# Nanobody variants against the acetolactate synthase 2 small subunit

The target is the acetolactate synthase 2 small subunit from Sedimenticola.

Target sequence: MIYSLHIQARSNPAMLEKILQTSRVRGFTIRSMDVKNSTATQQLKIHLTVESNRPQEQLVTQLNKLPGIDKLTALHAVEEAAPLQKQHSHAISMMYPM

Starting nanobody, numbered sequentially rather than by an antibody scheme: QVQLQESGGGLVQAGGSLRLSCTTSGFTSSYRTMSWFRQAPGEEREFVGAILVGSGSTDYADSVKGRFTISRDNAKNTFYLQMNSLKTEDTAVYYCARISLGPSGTYYKVWGQGTQVTVSS

Folding the sequences together gives this model.
């Protein structure tokens, strides 16, 4: 399963390390991380994509223990099964383009 | 609007006990977790423990397991942190936090103002 998470966190250098550590220790492989810093609010906007056979809720529960995470949006990503022909994205128009 | 207020902090000798309260001033049907955090001077805020609203399951940081207990009074929308066998390293400002699940699968935290706990030797 591939999971997409959008995280709003305080701009703290250790925050990214804690997110990655929490993910790794709980058996979630990092597929990608995109980080944007909002200087107006002193917050990081993070798009994290992880892969695991574990339920997404296990990671969400652990990330919510990090005090610097203010908001966490857990989205179901389209799982790419065994090597398949590439597919175009569906017309689920509200998949976030962020 | 959801607002949280901690109370019950104070000065206590090592080995003693305190009971902290967290009372909500607003109503919401969407919250999932009530948590306690603490922050000592010059340190990062750290997780202490949590209770899941639906199941009542609790989880604690290793440093407080066996000494701290979280409970809920459903009739009053009040959550408690019972702290026993207190140590000087438990000295901190204690915060409660509510974790709510909003639309589109977004979890967000609401913080209380904090209550000071001081454990003297």
């Amino acid at each position: 399963m591939i999971y997409s998470l959008h995280i709003q966190a305080r701009s703290n250098p250790a925050m990214l390390e804690k997110i990655l550590q929490t993910s790794r220790v709980r058996g979630f492989t990092i597929r990608s991380m995109d980080v944007k810093n909002s200087t107006a609010t002193q917050q990081l906007k993070i798009h994290l994509t992880v892969e695991s056979n574990r339920p997404q809720e296990q990671l969400v529960t652990q990330l919510n223990k990090l005090p610097g995470i203010d908001k966490l949006t857990a989205l179901h990503a389209v799982e790419e099964a065994a090597p398949l022909q590439k597919q175009h994205s569906h017309a689920i128009s509200m998949m976030y383009p962020m | 609007q959801v607002q949280l207020q901690e109370s019950g902090g104070g000065l206590v000798q090592a080995g003693g006990s305190l009971r902290l309260s967290c009372t909500t001033s607003g109503f919401t049907s969407s919250y999932r977790t009530m948590s306690w955090f603490r922050q000592a001077p010059g340190e990062e805020r750290e997780f202490v423990g949590a209770i899941l609203v639906g199941s009542g399951s609790t989880d604690y940081a290793d440093s407080v397991k066996g000494r701290f207990t979280i409970s809920r009074d459903n009739a009053k929308n009040t959550f408690y942190l019972q702290m026993n066998s207190l140590k000087t390293e438990d000295t901190a400002v204690y915060y409660c936090a509510r974790i709510s699940l909003g639309p589109s699968g977004t979890y967000y935290k609401v913080w209380g103002q904090g209550t000071q706990v001081t454990v003297s030797s």

All structures and effects on binding described here are computed predictions, not laboratory measurements.

## CDR3 and CDR1

Problem: In trial 1, what does I99V+Y107F+Y108P do to the starting design?

Solution: It is predicted to diminish binding sharply. In the starting binder's CDR3, Ile99 rests against target Asn64, while Tyr107 lies against target Val60 and Leu72 and shares a backbone hydrogen bond with the latter. Binder Tyr108 only grazes target Asp70 and Lys71. The variant cannot be placed reliably on the target. Proline may distort the neighbouring backbone, but its effect cannot be separated from the other edits. The start remains the working design.

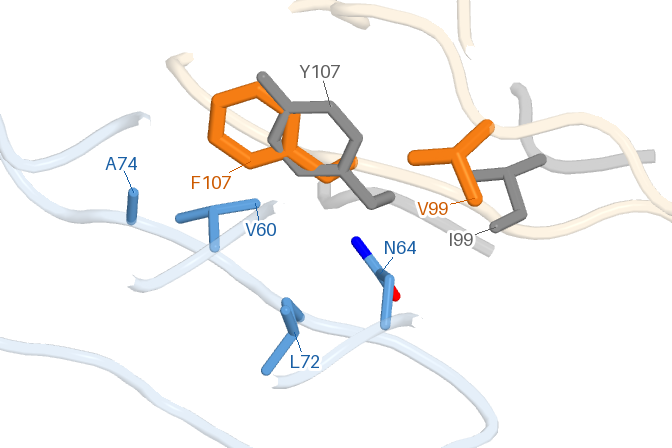
Y107F and I99V are shown near target Val60, Asn64, Leu72 and Ala74, with old side chains gray, new ones orange and target residues blue. Dashes in these pictures mark polar contacts in a single prediction; the text goes by what most predictions agree on, which may be fewer bonds.

Problem: Trial 2 reverses a charge in CDR1 with R32D. What follows?

Solution: The edit is predicted to be advantageous and joins the working design. Neither arginine nor aspartate at binder position 32 keeps a steady contact with the target, so contacts do not explain the gain. A longer-range electrostatic effect is possible, since the binding site includes target Lys18, Lys65 and Lys71.

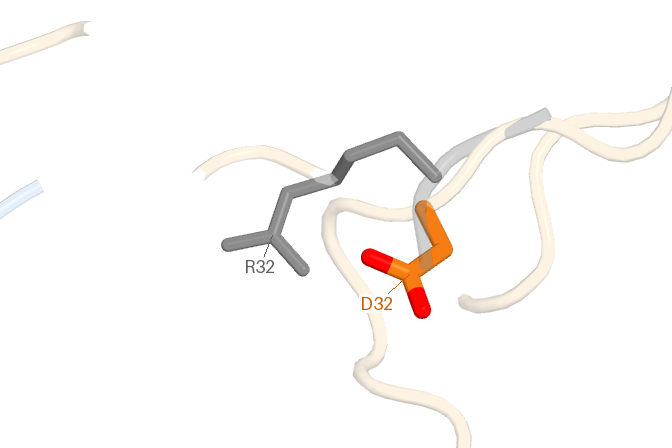
R32D is shown with no target residue near enough to draw.

Problem: How does K109Y, in CDR3, fare in trial 3?

Solution: The result is a large predicted loss, and Lys109 stays. This binder lysine hydrogen-bonds to the backbone of target Asn64, Leu66 and Ile69, while its own backbone pairs with target Asp70. With tyrosine, no dependable pose emerges. Lysine's ammonium group probably suits the carbonyl oxygens exposed where the target helix gives way to a loop, a role that a bulky, neutral ring would fill poorly.

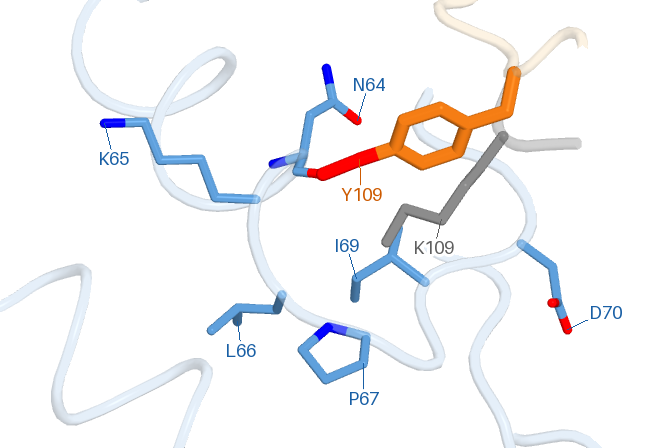
K109Y appears beside target Asn64, Leu66, Ile69 and Asp70.

Problem: What happens when trial 4 makes Y31I in CDR1?

Solution: The edit is predicted to be harmful and is dropped. Binder position 31 has no lasting target contact as either tyrosine or isoleucine. The ring might help shape CDR1, but the contacts leave the loss unexplained.

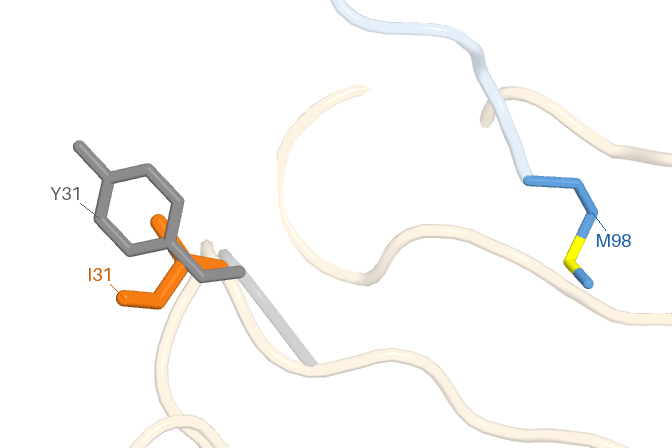
Y31I is drawn with target Met98.

## The CDR3 backbone pairing and the CDR2 salt bridge

Problem: Trial 5 combines G105D+Y107L+K109R. How does the interface respond?

Solution: The modelled interface deteriorates greatly, so none of the edits is kept. The pose shifts, and binder position 105 trades its backbone hydrogen bond with target Ala74 for contact with target His88 and Ile92. Binder Leu107 keeps the backbone bond to target Leu72 but loses the ring's packing. Binder Arg109 retains most of lysine's bonds, though it reaches the backbone of target Pro67 instead of Ile69. Any of these changes could contribute.

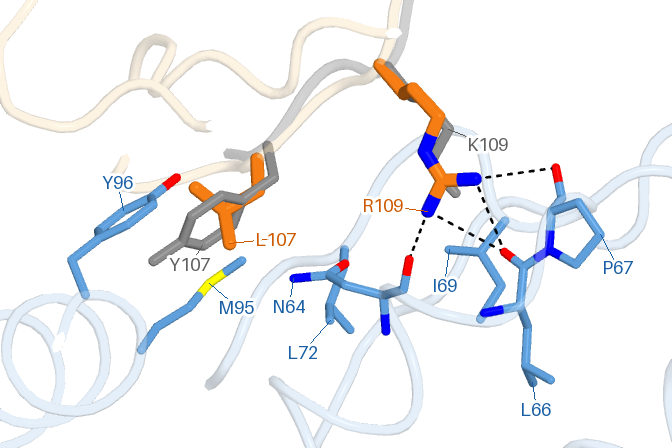
K109R and Y107L are shown near target Asn64, Pro67, Ile69 and Leu72, with the old binder laid onto the new pose.

Problem: What is the effect of D59Y, in CDR2, in trial 6?

Solution: It is predicted to be severely damaging, and Asp59 is retained. This binder aspartate forms a salt bridge with target Lys65, which also lies against binder framework residues Phe37 and Phe47. The tyrosine variant finds no convincing placement, plausibly because the lysine loses its countercharge and gains a bulky neighbour.

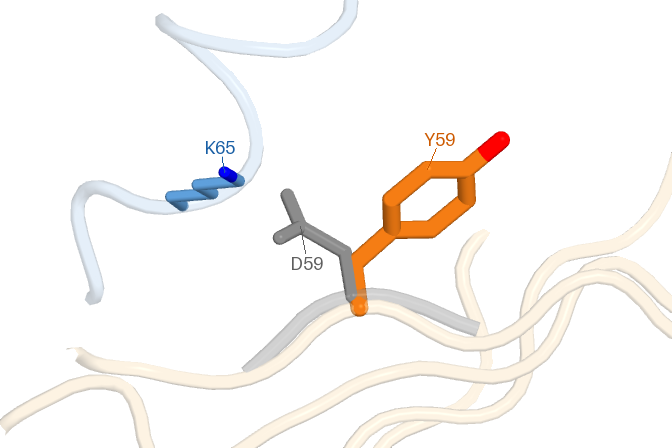
D59Y is overlaid on the earlier pose beside target Lys65.

Problem: Trial 7 puts a polar side chain into CDR3 with I99Q. What is the outcome?

Solution: I99Q is predicted to diminish binding greatly and is set aside. Binder Ile99 sits against target Asn64, whereas the glutamine variant has no reliable pose. Although asparagine is polar, this spot seems to favor a compact, nonpolar partner over a flexible amide.

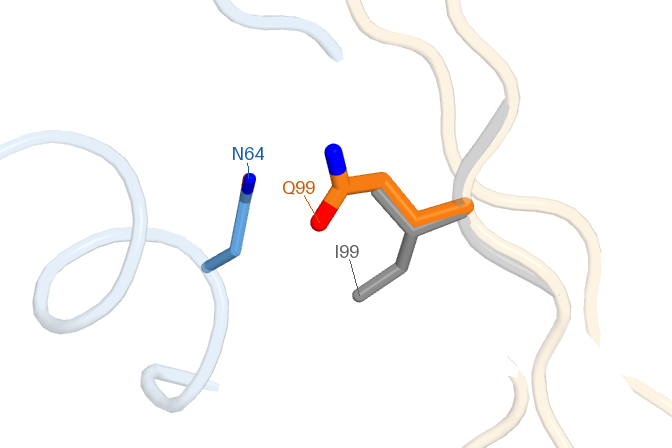
I99Q is superimposed on the earlier pose next to target Asn64.

Problem: What comes of D59W+T106S+Y107W in trial 8?

Solution: A large predicted loss leaves the working design unchanged. Beforehand, binder Asp59 pairs with target Lys65, binder Thr106 touches target Lys71 and hydrogen-bonds to target Thr73, and binder Tyr107 covers target Val60 and Leu72. Afterwards the pose is too uncertain to read. Given trial 6, losing the salt bridge may be enough, although this combination isolates no edit.

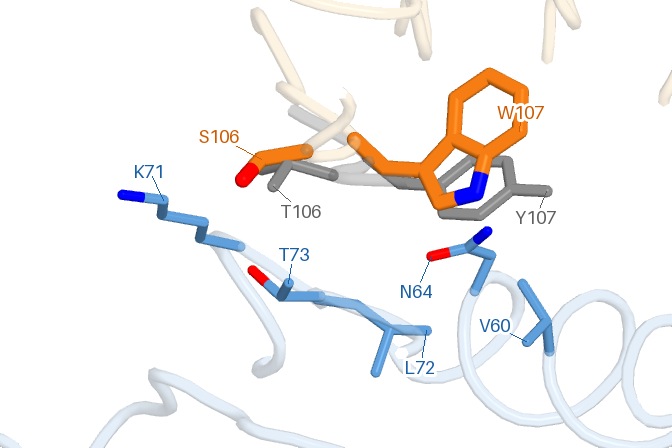
Y107W and T106S are laid onto the earlier pose near target Val60, Lys71, Leu72 and Thr73.

## CDR3 along the target's strand and helix

Problem: How does Y108E change the picture in trial 9?

Solution: It is predicted to boost binding, and the working design now carries R32D+Y108E. Both tyrosine and glutamate at binder position 108 lie against Lys71 on the target's strand. A negative charge beside that lysine is a reasonable explanation for the gain, though the modelled contact is packing rather than a salt bridge.

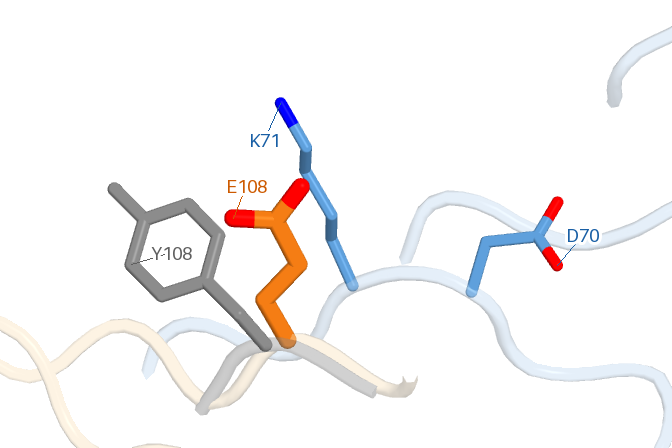
Y108E is shown alongside target Asp70 and Lys71.

Problem: Trial 10 removes a hydroxyl with Y107F. What results?

Solution: The edit is predicted to be tolerated, with no clear gain, so Tyr107 stays. In a shifted pose, binder Phe107 keeps the contact with target Val60 and the backbone bond to target Leu72, while its other packing moves from that leucine to target Asn64 and Leu84. The hydroxyl appears dispensable, and this edit alone does not account for trial 1.

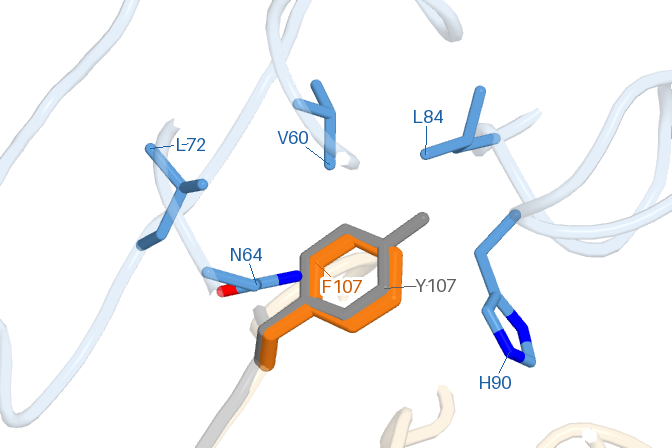
Y107F appears among target Val60, Asn64, Leu72 and Leu84, with the old binder fitted onto the new pose.

Problem: What does an aromatic ring do in trial 11, which makes I99Y?

Solution: It is predicted to be very harmful and is not adopted. Binder Ile99 fits against target Asn64, but with tyrosine the complex has no trustworthy arrangement. Together with I99Q, this suggests that longer, more polar side chains are a poor match for this spot on the target helix.

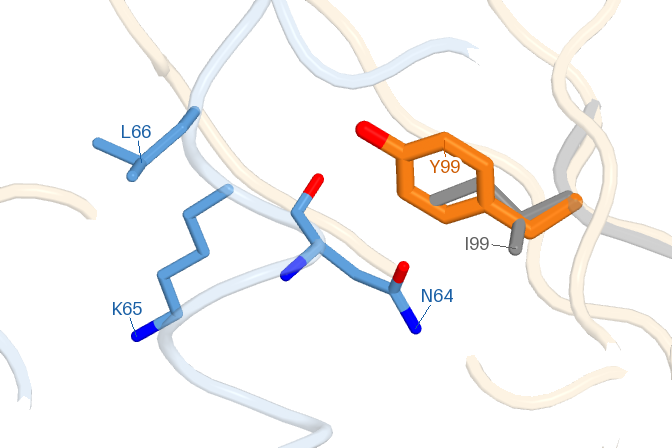
I99Y is placed on the earlier pose near target Asn64, Lys65 and Leu66.

Problem: Where does T106Y leave the design in trial 12?

Solution: The modelled interface deteriorates, and Thr106 is kept. The binder's threonine hydrogen-bonds to target Thr73, whereas tyrosine leans on target Lys71 in a shifted pose. Both side chains carry a hydroxyl, but tyrosine probably holds it too far from the backbone to make the same bond.

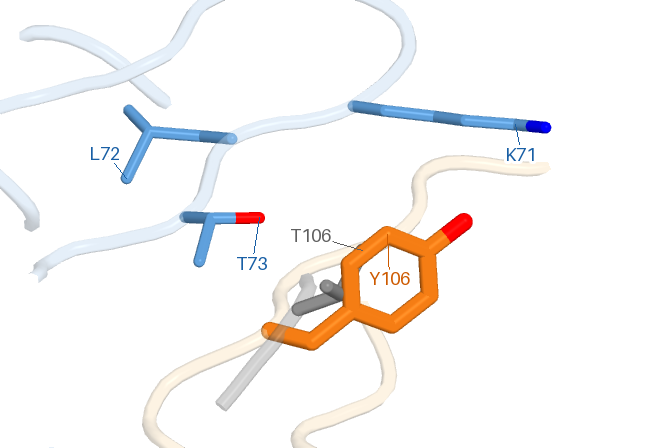
T106Y is drawn beside target Lys71, Leu72 and Thr73.

Problem: Trial 13 makes Y107L by itself. How does it compare?

Solution: It brings a large predicted loss and is discarded. Binder Leu107 preserves the backbone bond to target Leu72 but no longer packs against that residue or target Val60. As the pose shifts, binder Gly105 loses its backbone bond with target Ala74, and binder Leu101 meets target Ile92. Since phenylalanine is tolerated, a broad, flat ring seems to matter more than hydrophobicity alone. This edit could also suffice to explain trial 5.

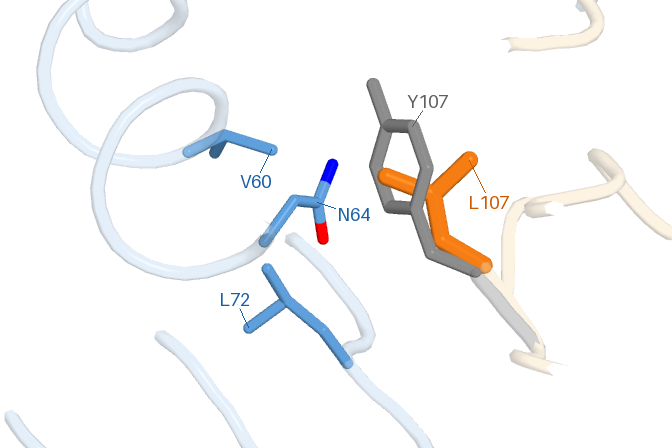
Y107L is shown with target Val60, Asn64 and Leu72, the old binder overlaid on the new pose.

Problem: What does I99P+Y107Q+K109R produce in trial 14?

Solution: The set is predicted to be highly damaging, and the working design stands. It alters binder Ile99 against target Asn64, binder Tyr107 against target Val60 and Leu72, and binder Lys109 at the end of the target helix. No credible pose remains, and the loss cannot be divided among the edits.

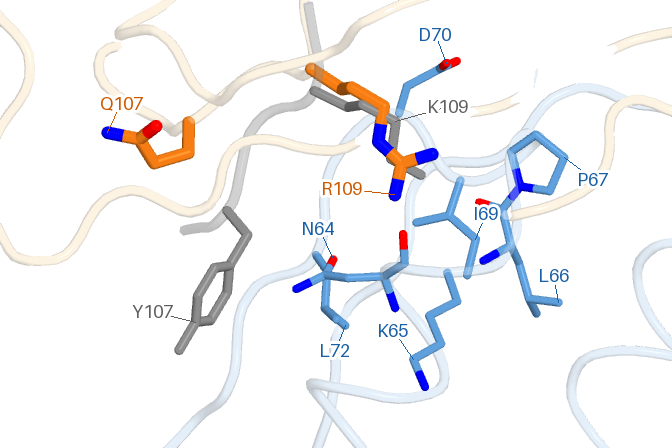
K109R and Y107Q are set onto the earlier pose near target Asn64, Leu66, Ile69 and Leu72.

## CDR3 and the rim of the interface

Problem: Trial 15 replaces glycines in CDR2 and CDR3 with G54R+G102D+G105Y. What happens?

Solution: The modelled interface improves, and all three edits enter the working design. Binder positions 54 and 102 have no steady target contact before or after, and binder Tyr105 makes the same backbone bond with target Ala74 as glycine does. The contacts at these positions therefore offer no explanation. Replacing glycines may stiffen the loops, but no single edit can be credited.

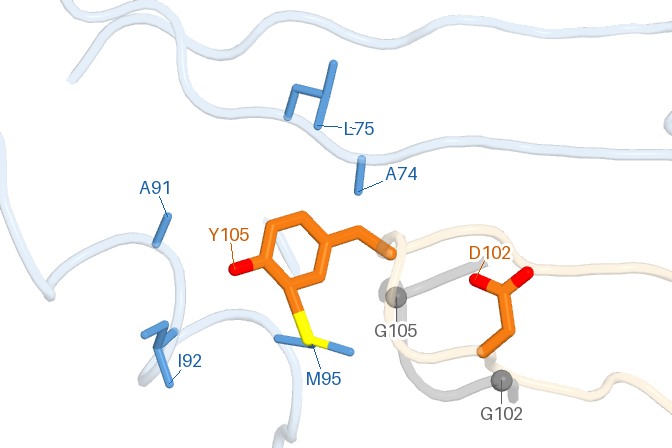
G105Y and G102D are shown with target Ala74, Leu75, Ile92 and Met95.

Problem: How does Y105W+Y107N+E108D perform in trial 16?

Solution: It is predicted to diminish binding steeply and is rejected. In the working design, these binder residues line the target's strand: Tyr105 at target Ala74, Tyr107 at target Leu72 and Glu108 at target Lys71. The ring of Tyr107 also reaches target Val60 and Asn64. The variant cannot be positioned with confidence. Losing that ring is a likely contributor, although the other edits are not tested separately.

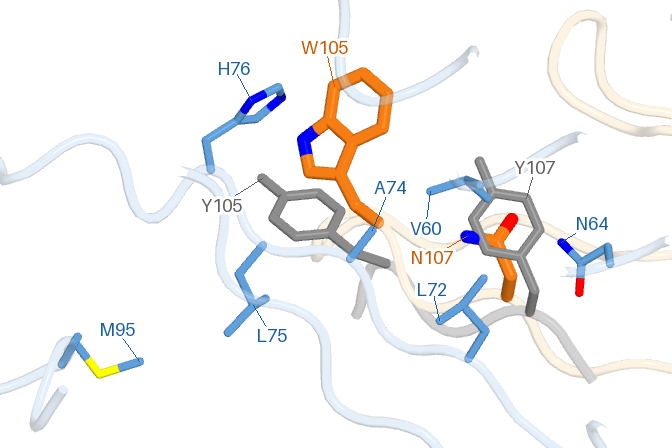
Y105W and Y107N appear near target Val60, Asn64, Leu72 and Ala74.

Problem: Trial 17 introduces a positive charge with Y107R. What is the effect?

Solution: The predicted loss is large, so tyrosine remains. The pose shifts, and binder Arg107 still touches target Val60 and keeps the backbone bond to target Leu72, but packing against target Asn64 and Leu72 disappears. As with leucine, the backbone bond is not enough. A flexible, charged chain seems a poor substitute for an aromatic ring on this largely nonpolar patch.

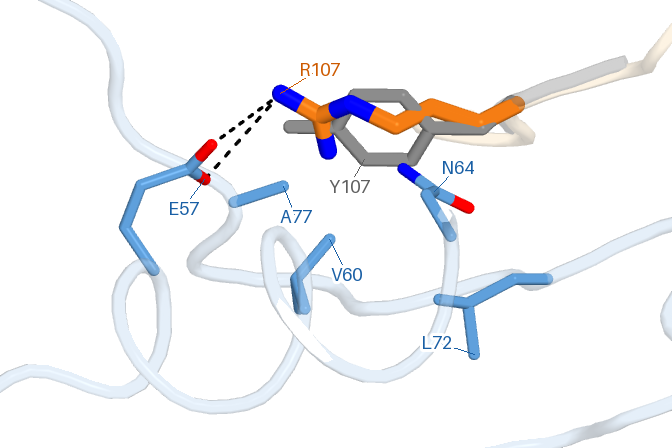
Y107R is drawn with target Glu57, Val60, Asn64 and Leu72, the old binder superimposed on the new pose.

Problem: What follows from I99V+L101I+Y105G in trial 18?

Solution: The combination is predicted to be harmful and is not carried forward. Although the pose shifts, binder Val99 still meets target Asn64, and binder Gly105 still pairs with target Ala74. Binder Ile101 gains contact with target Met94, where leucine has no steady partner. These contacts do not explain the loss. Restored glycine flexibility or valine's smaller surface might, but neither is isolated.

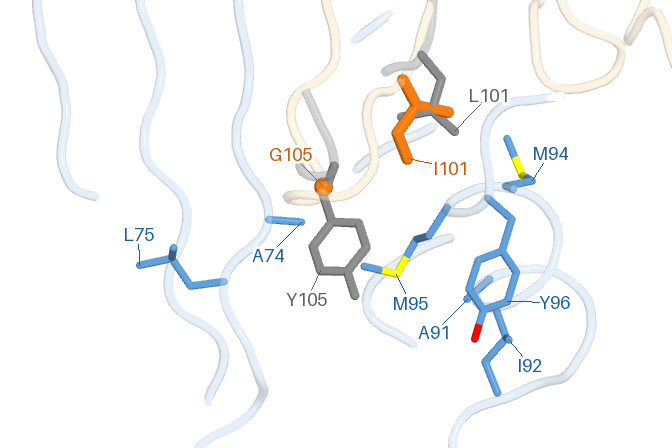
Y105G and L101I are shown near target Ala74, Ile92, Met94 and Met95.

Problem: Trial 19 enlarges a ring with Y107W. How does the design fare?

Solution: The edit is predicted to be harmless but offers no clear advantage, so Tyr107 is retained. Binder Trp107 preserves the packing with target Val60, Asn64 and Leu72 as well as the backbone bond, and extends to target Ala74 and Met95. The site evidently has room for a larger ring, yet extra contact need not improve predicted binding. This result also points to the other edits in trial 8 as the likelier source of that loss.

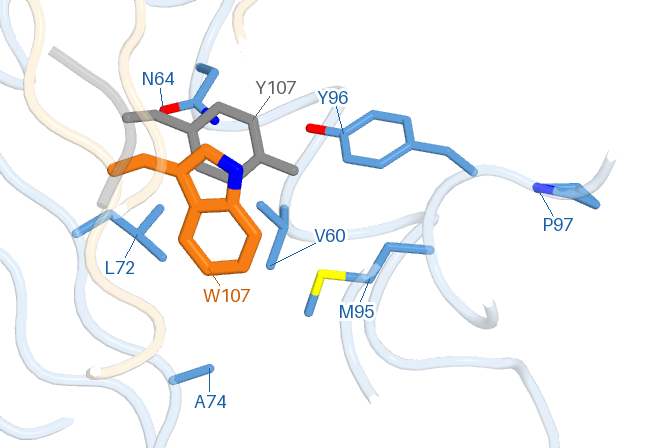
Y107W is shown among target Val60, Asn64, Leu72, Ala74 and Met95.

## The whole interface

The best design overall carries R32D+G54R+G102D+G105Y+Y108E. It shows a large predicted gain over the start, and its interface is modelled with confidence.

Final nanobody: QVQLQESGGGLVQAGGSLRLSCTTSGFTSSYDTMSWFRQAPGEEREFVGAILVRSGSTDYADSVKGRFTISRDNAKNTFYLQMNSLKTEDTAVYYCARISLDPSYTYEKVWGQGTQVTVSS

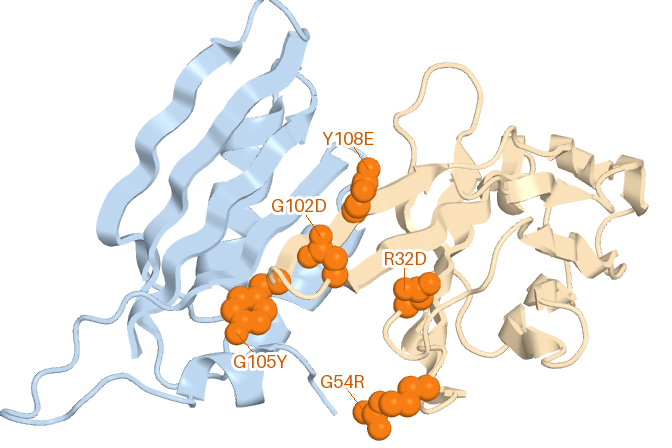
The final complex is shown with the target pale blue, the binder pale orange and side chains that differ from the start as orange spheres.

## What this target wants from a binder

The predictions favor a CDR3 that pairs its backbone with the target's strand, through binder positions 105, 107 and 109 opposite target Ala74, Leu72 and Asp70. Binder position 107 calls for an aromatic ring near target Val60, with tyrosine, phenylalanine and tryptophan about equal. Lysine suits position 109, where it bonds to the target backbone at the helix end, and compact, nonpolar isoleucine suits position 99. Threonine is preferred to tyrosine at 106, and glutamate to tyrosine at 108, beside target Lys71.

Outside CDR3, the predictions favor binder Asp59 opposite target Lys65. The binder's framework also takes part, though no trial edits it: Glu44 forms a salt bridge with target Lys18, while Phe37, Arg45, Phe47 and Trp111 surround target Lys65 and Pro67. Binder Tyr31, Asp32 and the set of Arg54, Asp102 and Tyr105 are favored for reasons their contacts do not reveal.

The edits to avoid, according to these predictions, are a non-aromatic side chain at binder position 107, a longer, more polar one at 99, and tyrosine in place of the charged Asp59 or Lys109.